# Mutating a minibinder against a DUF1573 protein

The target is a DUF1573 domain-containing protein from Bacteroidota, possibly just one domain of it.

Target: MINIVPGNNVDLSELPQIAFADTAFNFGRIAEGEKVKHTFEFTNNGNAPLLISRVEPSCGCTIAKDWSTAPYQPGESGVITIEFDSDKRPGHQKKTIDIITNAVPAVRRVYLEGDVAGPQTEH

Starting design: GSEEEERLISKIISEFLSKAKELLEEAKKEGDEEAKEKAFEYMLSEAALRANQIAKNEGDAYLFQRLTVEIISAIYDFFKNN

This is the structural model for those sequences.
Amino acid sequence: MINIVPGNNVDLSELPQIAFADTAFNFGRIAEGEKVKHTFEFTNNGNAPLLISRVEPSCGCTIAKDWSTAPYQPGESGVITIEFDSDKRPGHQKKTIDIITNAVPAVRRVYLEGDVAGPQTEH
Amino acid sequence: GSEEEERLISKIISEFLSKAKELLEEAKKEGDEEAKEKAFEYMLSEAALRANQIAKNEGDAYLFQRLTVEIISAIYDFFKNN
């Protein structure tokens, strides 16, 4: 094990925290070609400015909108809107989105999940 | 200035990538994907802590934002590509 010496002891009173209202959205069953849109709401319930550095969907069929790289002050809330395009993606789908921040741990994950009925598989 | 900020950012990124490379090589020697994921999460959290520390000490919101975005992106891309 390589021992990475951490910085000074972490003082949680000096860190941001990101708290999501929900981390999963089940879009049920949709027809192939429909777009799923869900807005994940979060709050900085920490004590320092929260910054979202990256919102990374697991595939190119998914995009993130309405989020900002500007800091959220303690107590401020924001949103990350995820849109999944189901074109050419029949079957069960689970789309994971990594949300990377200056909170600790830095990675938070949310996801969309559901079933896509393709034209060729409706029968 | 700006040149001093660029040099600082580059130095910090180089330090973090050097450590990330070391941890990734260790995980690969053990053939352990869980160790790789733990190294990834550890390096991202350390980058976040460093950015918070610099913001506290410098009081420079622009530097804080740049460090957070650039270091985290570099680490994320490194682990995704290796």

This 82-residue minibinder lays helix 2 against the target's V10, L15 and N102–R109 stretch. Helix 3 covers target L51, S53, R54 and I100, while helix 1 meets target I2 and I4.

Nothing here is measured in a lab: structures are computed, and each effect is judged from a prediction model's assessment of the interface. Every mutant is built on and compared with the working design, the best so far.

## K19->I + E37->Q + N52->H

Binder K19 touches target I4, binder E37 pairs with target R109, and binder N52 contacts target L15 and hydrogen-bonds to N102. What happens when all three change?

Prediction: The mutant ranks far worse, and the model cannot place it reliably. Losing a charge pair and disturbing asparagine's hydrogen bonds could both contribute.

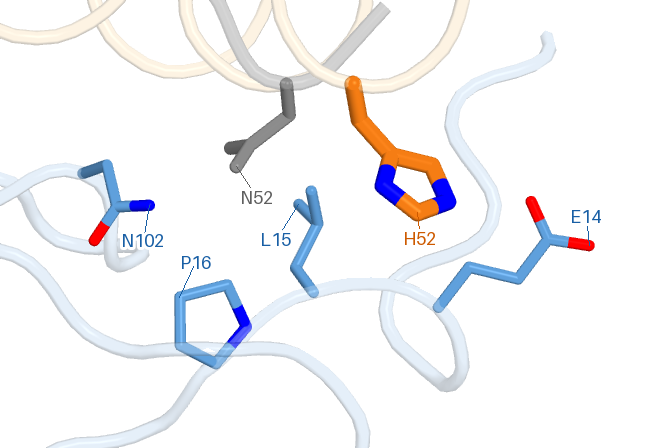
N52->H near target E14, L15 and N102, with the old side chain gray, the new one orange and target residues blue. These views use one predicted model apiece and draw its polar contacts as dashes; the description keeps to bonds found in a majority of the models.

## I72->V

On helix 3, I72 rests against target S53 and I100. How does the smaller valine compare?

Prediction: Predicted affinity is essentially unchanged. Valine keeps both contacts, so isoleucine's extra carbon seems to add little. Binder Q65 loses a hydrogen bond to target T69.

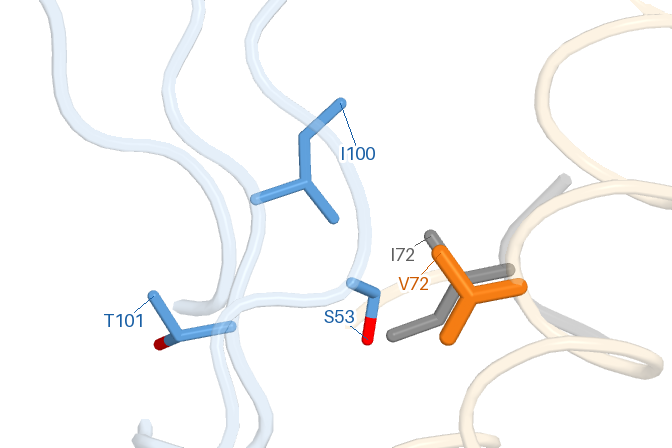
I72->V beside target S53, I100 and T101.

## E26->L

E26 on helix 1 touches target I2. What does a nonpolar replacement do?

Prediction: The ranking holds steady. Leucine also touches I2, suggesting that this contact near the target's terminus is undemanding.

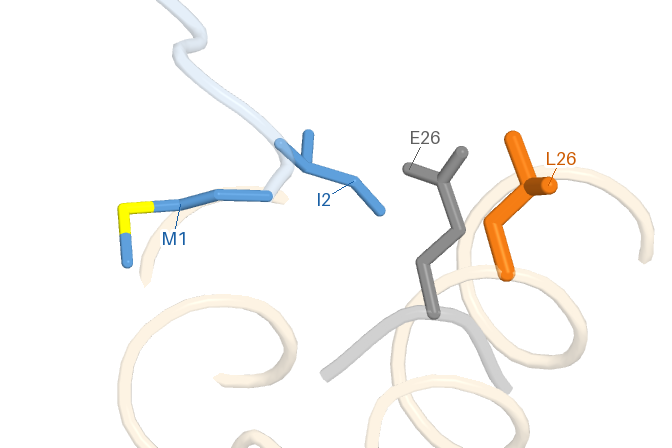
E26->L beside target M1 and I2.

## I72->L

Does swapping isoleucine for its isomer matter against target S53 and I100?

Prediction: Predicted affinity increases greatly, and this becomes the working design. Leucine keeps the same partners. Binder L44 now reaches target V107, while binder Y42 loses packing against target I4 and binder Q65 loses a hydrogen bond to target T69. Branching farther from the backbone may fit better, though the contacts hardly explain so large a gain.

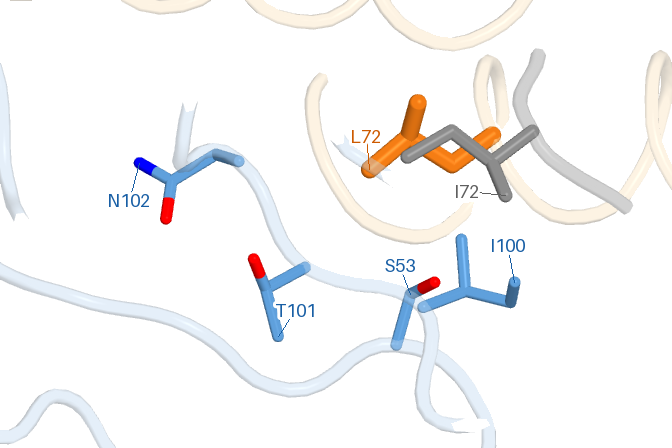
I72->L among target S53, I100, T101 and N102.

## A48->H + N52->Y + L72->N

Binder A48 and N52 both meet target N102, and binder L72 lies against target S53 and I100. What follows from two rings and an amide here?

Prediction: By the model, this mutant is far less likely to bind, and its placement is uncertain. The rings may crowd N102, or asparagine may be too polar beside I100.

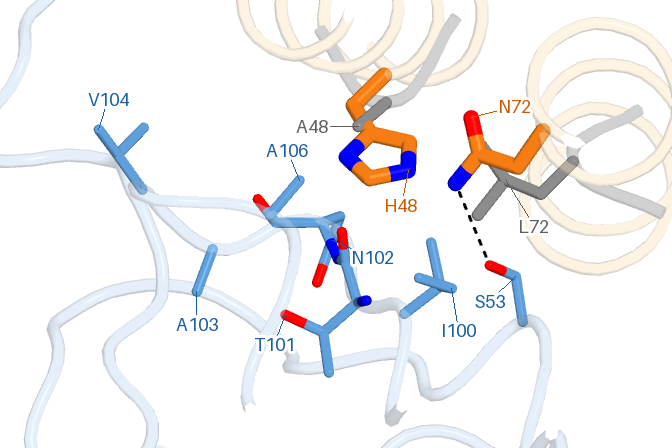
A48->H and L72->N near target S53, I100 and N102.

## L72->R

How does arginine fare in leucine's place against target S53 and I100?

Prediction: The predicted effect is strongly negative, with no dependable bound arrangement. A long, charged side chain probably cannot be accommodated against this partly nonpolar patch.

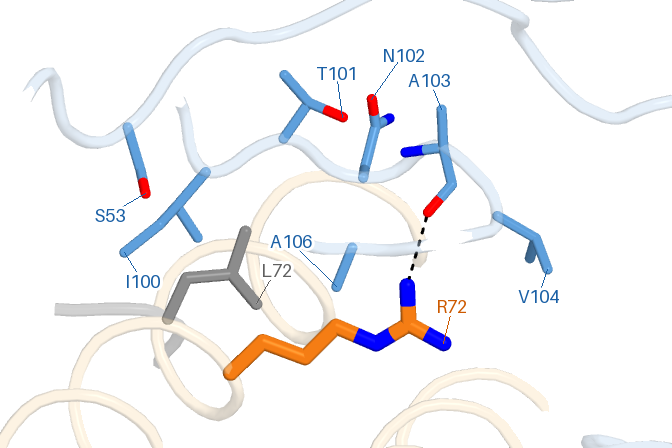
L72->R near target S53, I100 and N102.

## L49->I

On helix 2, L49 contacts the target's nonpolar V10, L15 and V104. What does isoleucine change?

Prediction: It ranks about the same. Isoleucine loses L15 but retains both valines, apparently enough for this patch.

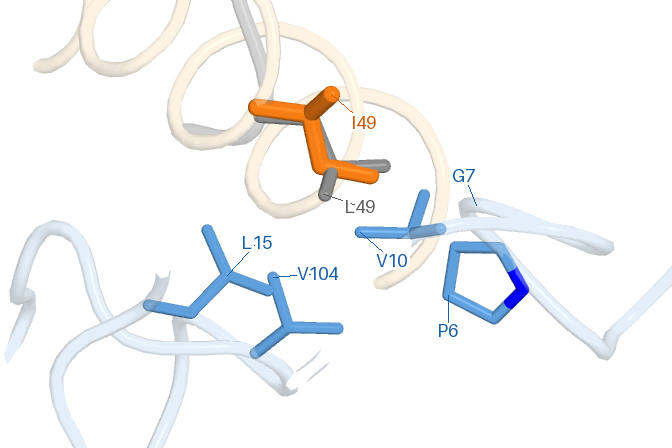
L49->I among target V10, L15 and V104.

## Q65->K

In the working design, Q65 on helix 3 touches target L51 and P71. What is the effect of lysine?

Prediction: Predicted affinity hardly moves. Lysine keeps L51 and trades P71 for target T69, hydrogen-bonding to its backbone. Either long, polar-tipped side chain seems to serve.

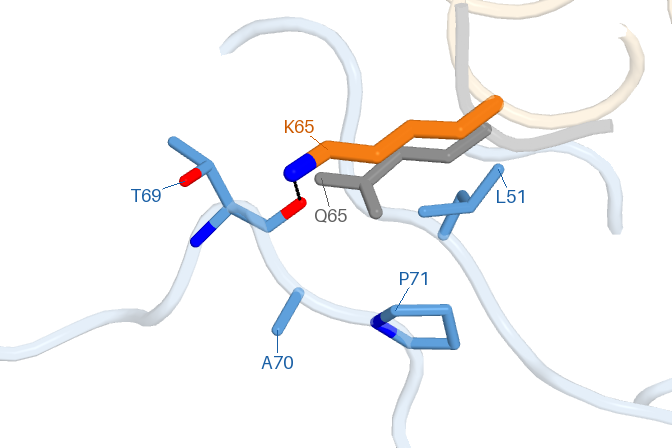
Q65->K near target L51, T69 and P71.

## M43->I + F64->Q + Y76->F

Binder M43 has no stable partner on the target, and binder F64 covers target P49 and L51. Binder Y76 lies across target R54, E56, D98 and I100, hydrogen-bonding to D98. How does this combination rank?

Prediction: The predicted effect is neutral. Binder I43 still has no partner, Q64 keeps only L51, and F76 gives up D98. Binder Y42 and V69 gain contacts with target I4 and T69, respectively. Tyrosine's hydroxyl looks dispensable, although opposing effects could cancel.

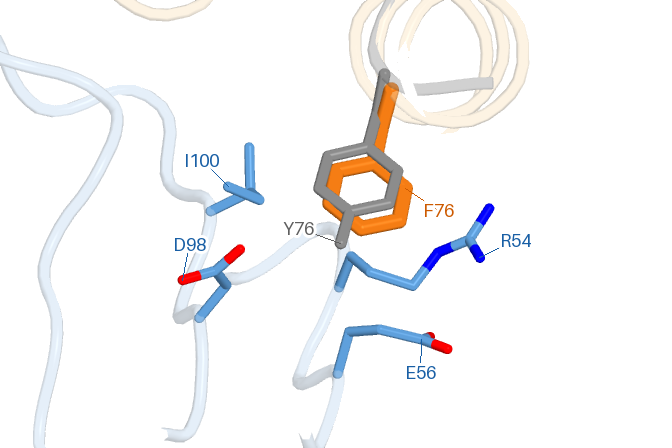
Y76->F beside target R54, E56, D98 and I100.

## S73->N

S73 on helix 3 only grazes target S53 and R54. What does asparagine do there?

Prediction: The mutation is predicted to strengthen binding and joins L72 in the working design. Asparagine hydrogen-bonds to target R54, probably because its amide reaches farther than serine's hydroxyl. Binder Q65 also regains its hydrogen bond to target T69.

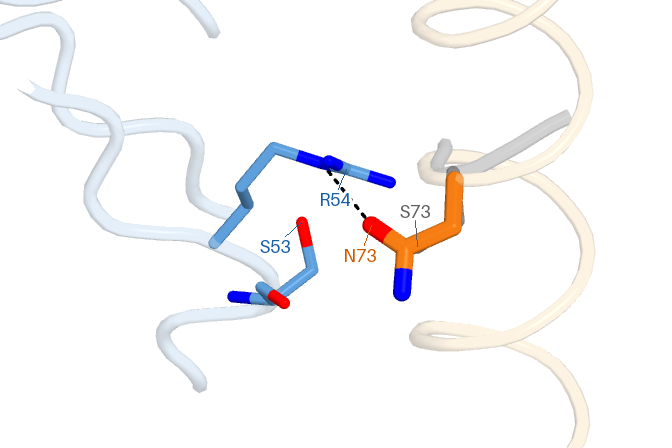
S73->N beside target S53 and R54.

## E46->R + T68->I + N73->S

Binder E46 brushes target V5, binder T68 touches target L51 and N102, and binder N73 bonds to target R54. What is the joint effect?

Prediction: The mutant ranks worse. Binder R46 reaches target P6, I68 keeps threonine's partners, and S73 bonds to target S53 instead of R54. Undoing the previous gain could explain the decline, though the other mutations may contribute.

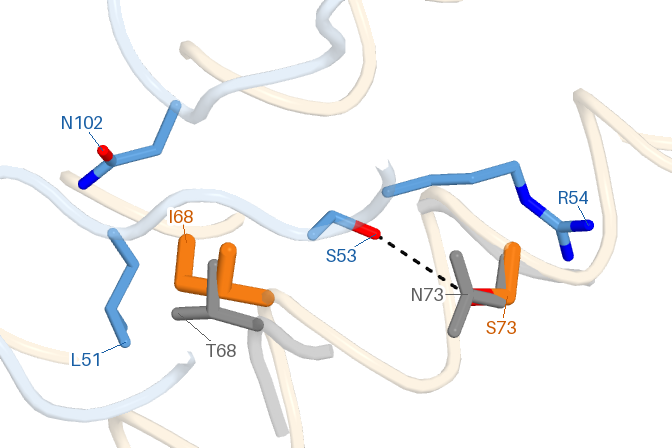
T68->I and N73->S near target L51, S53, R54 and N102.

## Y42->Q + Q65->W + L72->M

Binder Y42 touches target I4 and V5, binder Q65 meets target L51 and T69, and binder L72 contacts target S53 and I100. How do their replacements fare?

Prediction: Predicted affinity decreases sharply. Binder Q42 has no lasting contact, W65 retains L51 and T69, and M72 shifts to target T101. Binder L44 also loses target V107. Disrupted packing at several sites seems likely, with no single cause isolated.

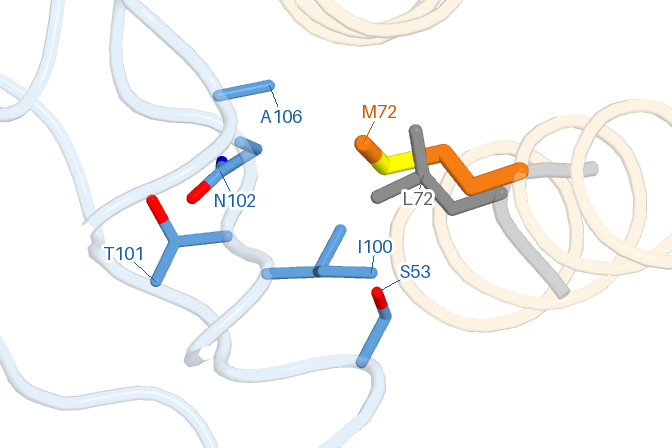
L72->M among target S53, I100 and T101.

## F40->H

F40 on helix 2 leans on target V107. What happens with a different ring?

Prediction: Histidine is predicted to weaken binding. It and binder L44 both lose V107, while binder K80 approaches the like-charged target R54. The smaller, more polar ring probably covers valine poorly.

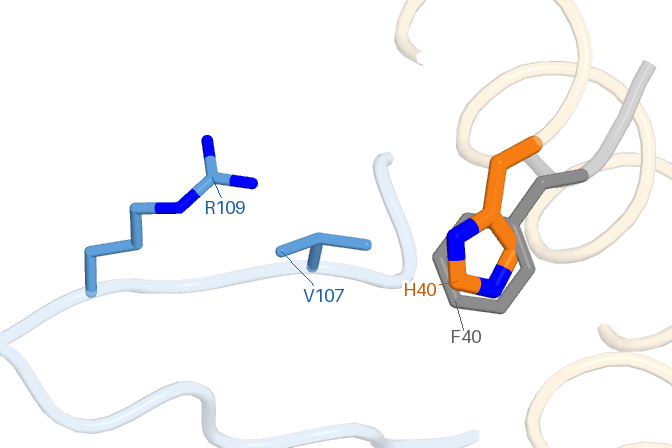
F40->H near target V107 and R109.

## E22->K + V69->I + Y76->F

Binder E22 has no stable target contact, binder V69 touches target S53 and T69, and binder Y76 rests on target R54, E56 and I100. What does this set do?

Prediction: The predicted effect is positive, and all three mutations enter the working design. Binder K22 remains without a partner, I69 and F76 keep their predecessors' partners, and binder L72 trades target I100 for N102. Isoleucine may fill the space better, but the contacts do not settle the cause, and F76 also appeared in a neutral mutant.

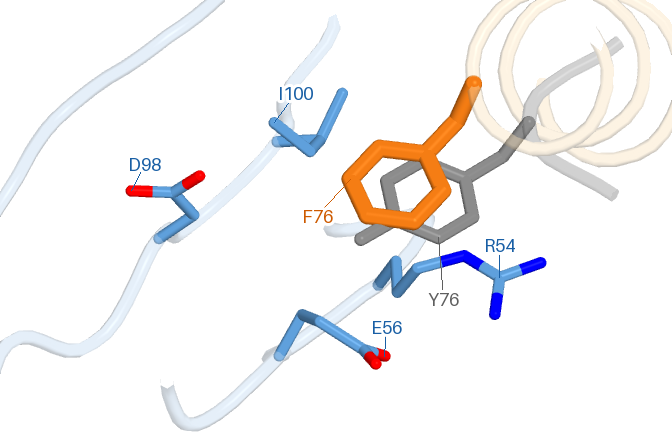
Y76->F against target R54, E56, D98 and I100.

## K19->E + L44->M + S45->N

Binder K19 touches target I4, binder L44 contacts target I100 and V107, and binder S45 hydrogen-bonds to the backbone of target A106. Where does this mutant rank?

Prediction: It is about level with the working design. Binder E19 loses I4, M44 keeps both partners, and N45 preserves the backbone bond while adding target V104. Retaining the chemistry at 44 and 45 may explain the tolerance.

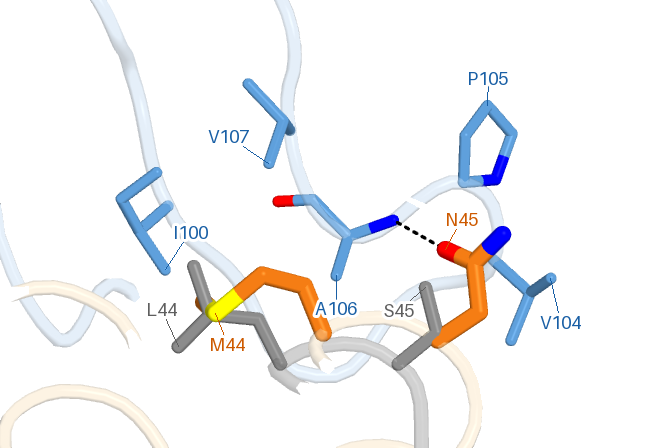
L44->M and S45->N near target I100, V104, A106 and V107.

## Y42->F + S45->M + N73->Y

Binder Y42 and S45 hydrogen-bond to the target backbone at I4 and A106, respectively. Binder N73 bonds to target S53 and R54. What results from replacing them?

Prediction: The model finds this mutant much less likely to bind. Binder F42 loses its contact, M45 exchanges its bond for packing against target V10 and V104, and Y73 touches R54 but bonds only to S53, through its backbone. Binder E37 and E41 lose their salt bridges to target R109. The added nonpolar contact apparently cannot offset these polar losses.

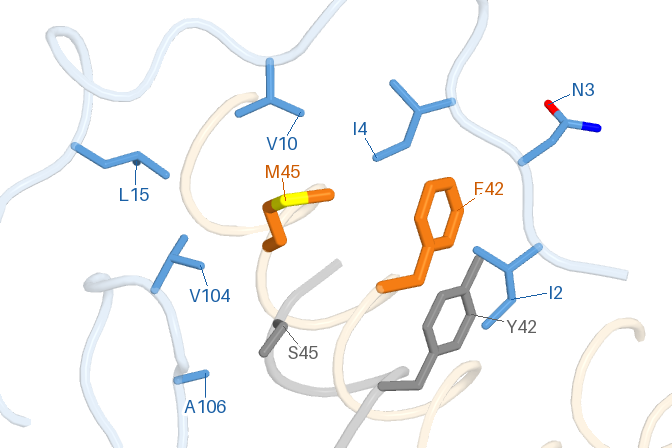
S45->M and Y42->F near target I4, V10, V104 and A106.

## What this target wants from a binder

The best design carries E22->K + V69->I + I72->L + S73->N + Y76->F. It ranks far better than the start, with a confidently predicted interface.

Final design: GSEEEERLISKIISEFLSKAKKLLEEAKKEGDEEAKEKAFEYMLSEAALRANQIAKNEGDAYLFQRLTIEILNAIFDFFKNN

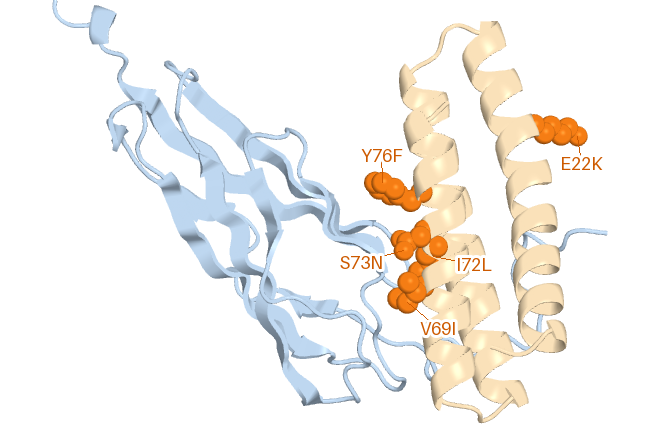
The final complex, with the target pale blue, the binder pale orange and side chains that differ from the start as orange spheres.

On helix 3, the predictions most clearly favor leucine at 72, beside target S53, and asparagine at 73, bonding to target R54. Isoleucine at 69 and phenylalanine at 76 have support only as part of a combination.

On helix 2, they favor phenylalanine over histidine at 40, against target V107, and accept leucine or methionine at 44 and leucine or isoleucine at 49. Binder Y42, a small hydrogen-bonding residue at 45, N52 and the glutamates facing target R109 look worth preserving, though none is tested alone. Binder positions 26 and 65 tolerate some change.

The predictions argue against arginine at 72. More tentatively, they disfavor asparagine or methionine there, bulky rings crowding target N102, and trading hydrogen bonds for nonpolar bulk.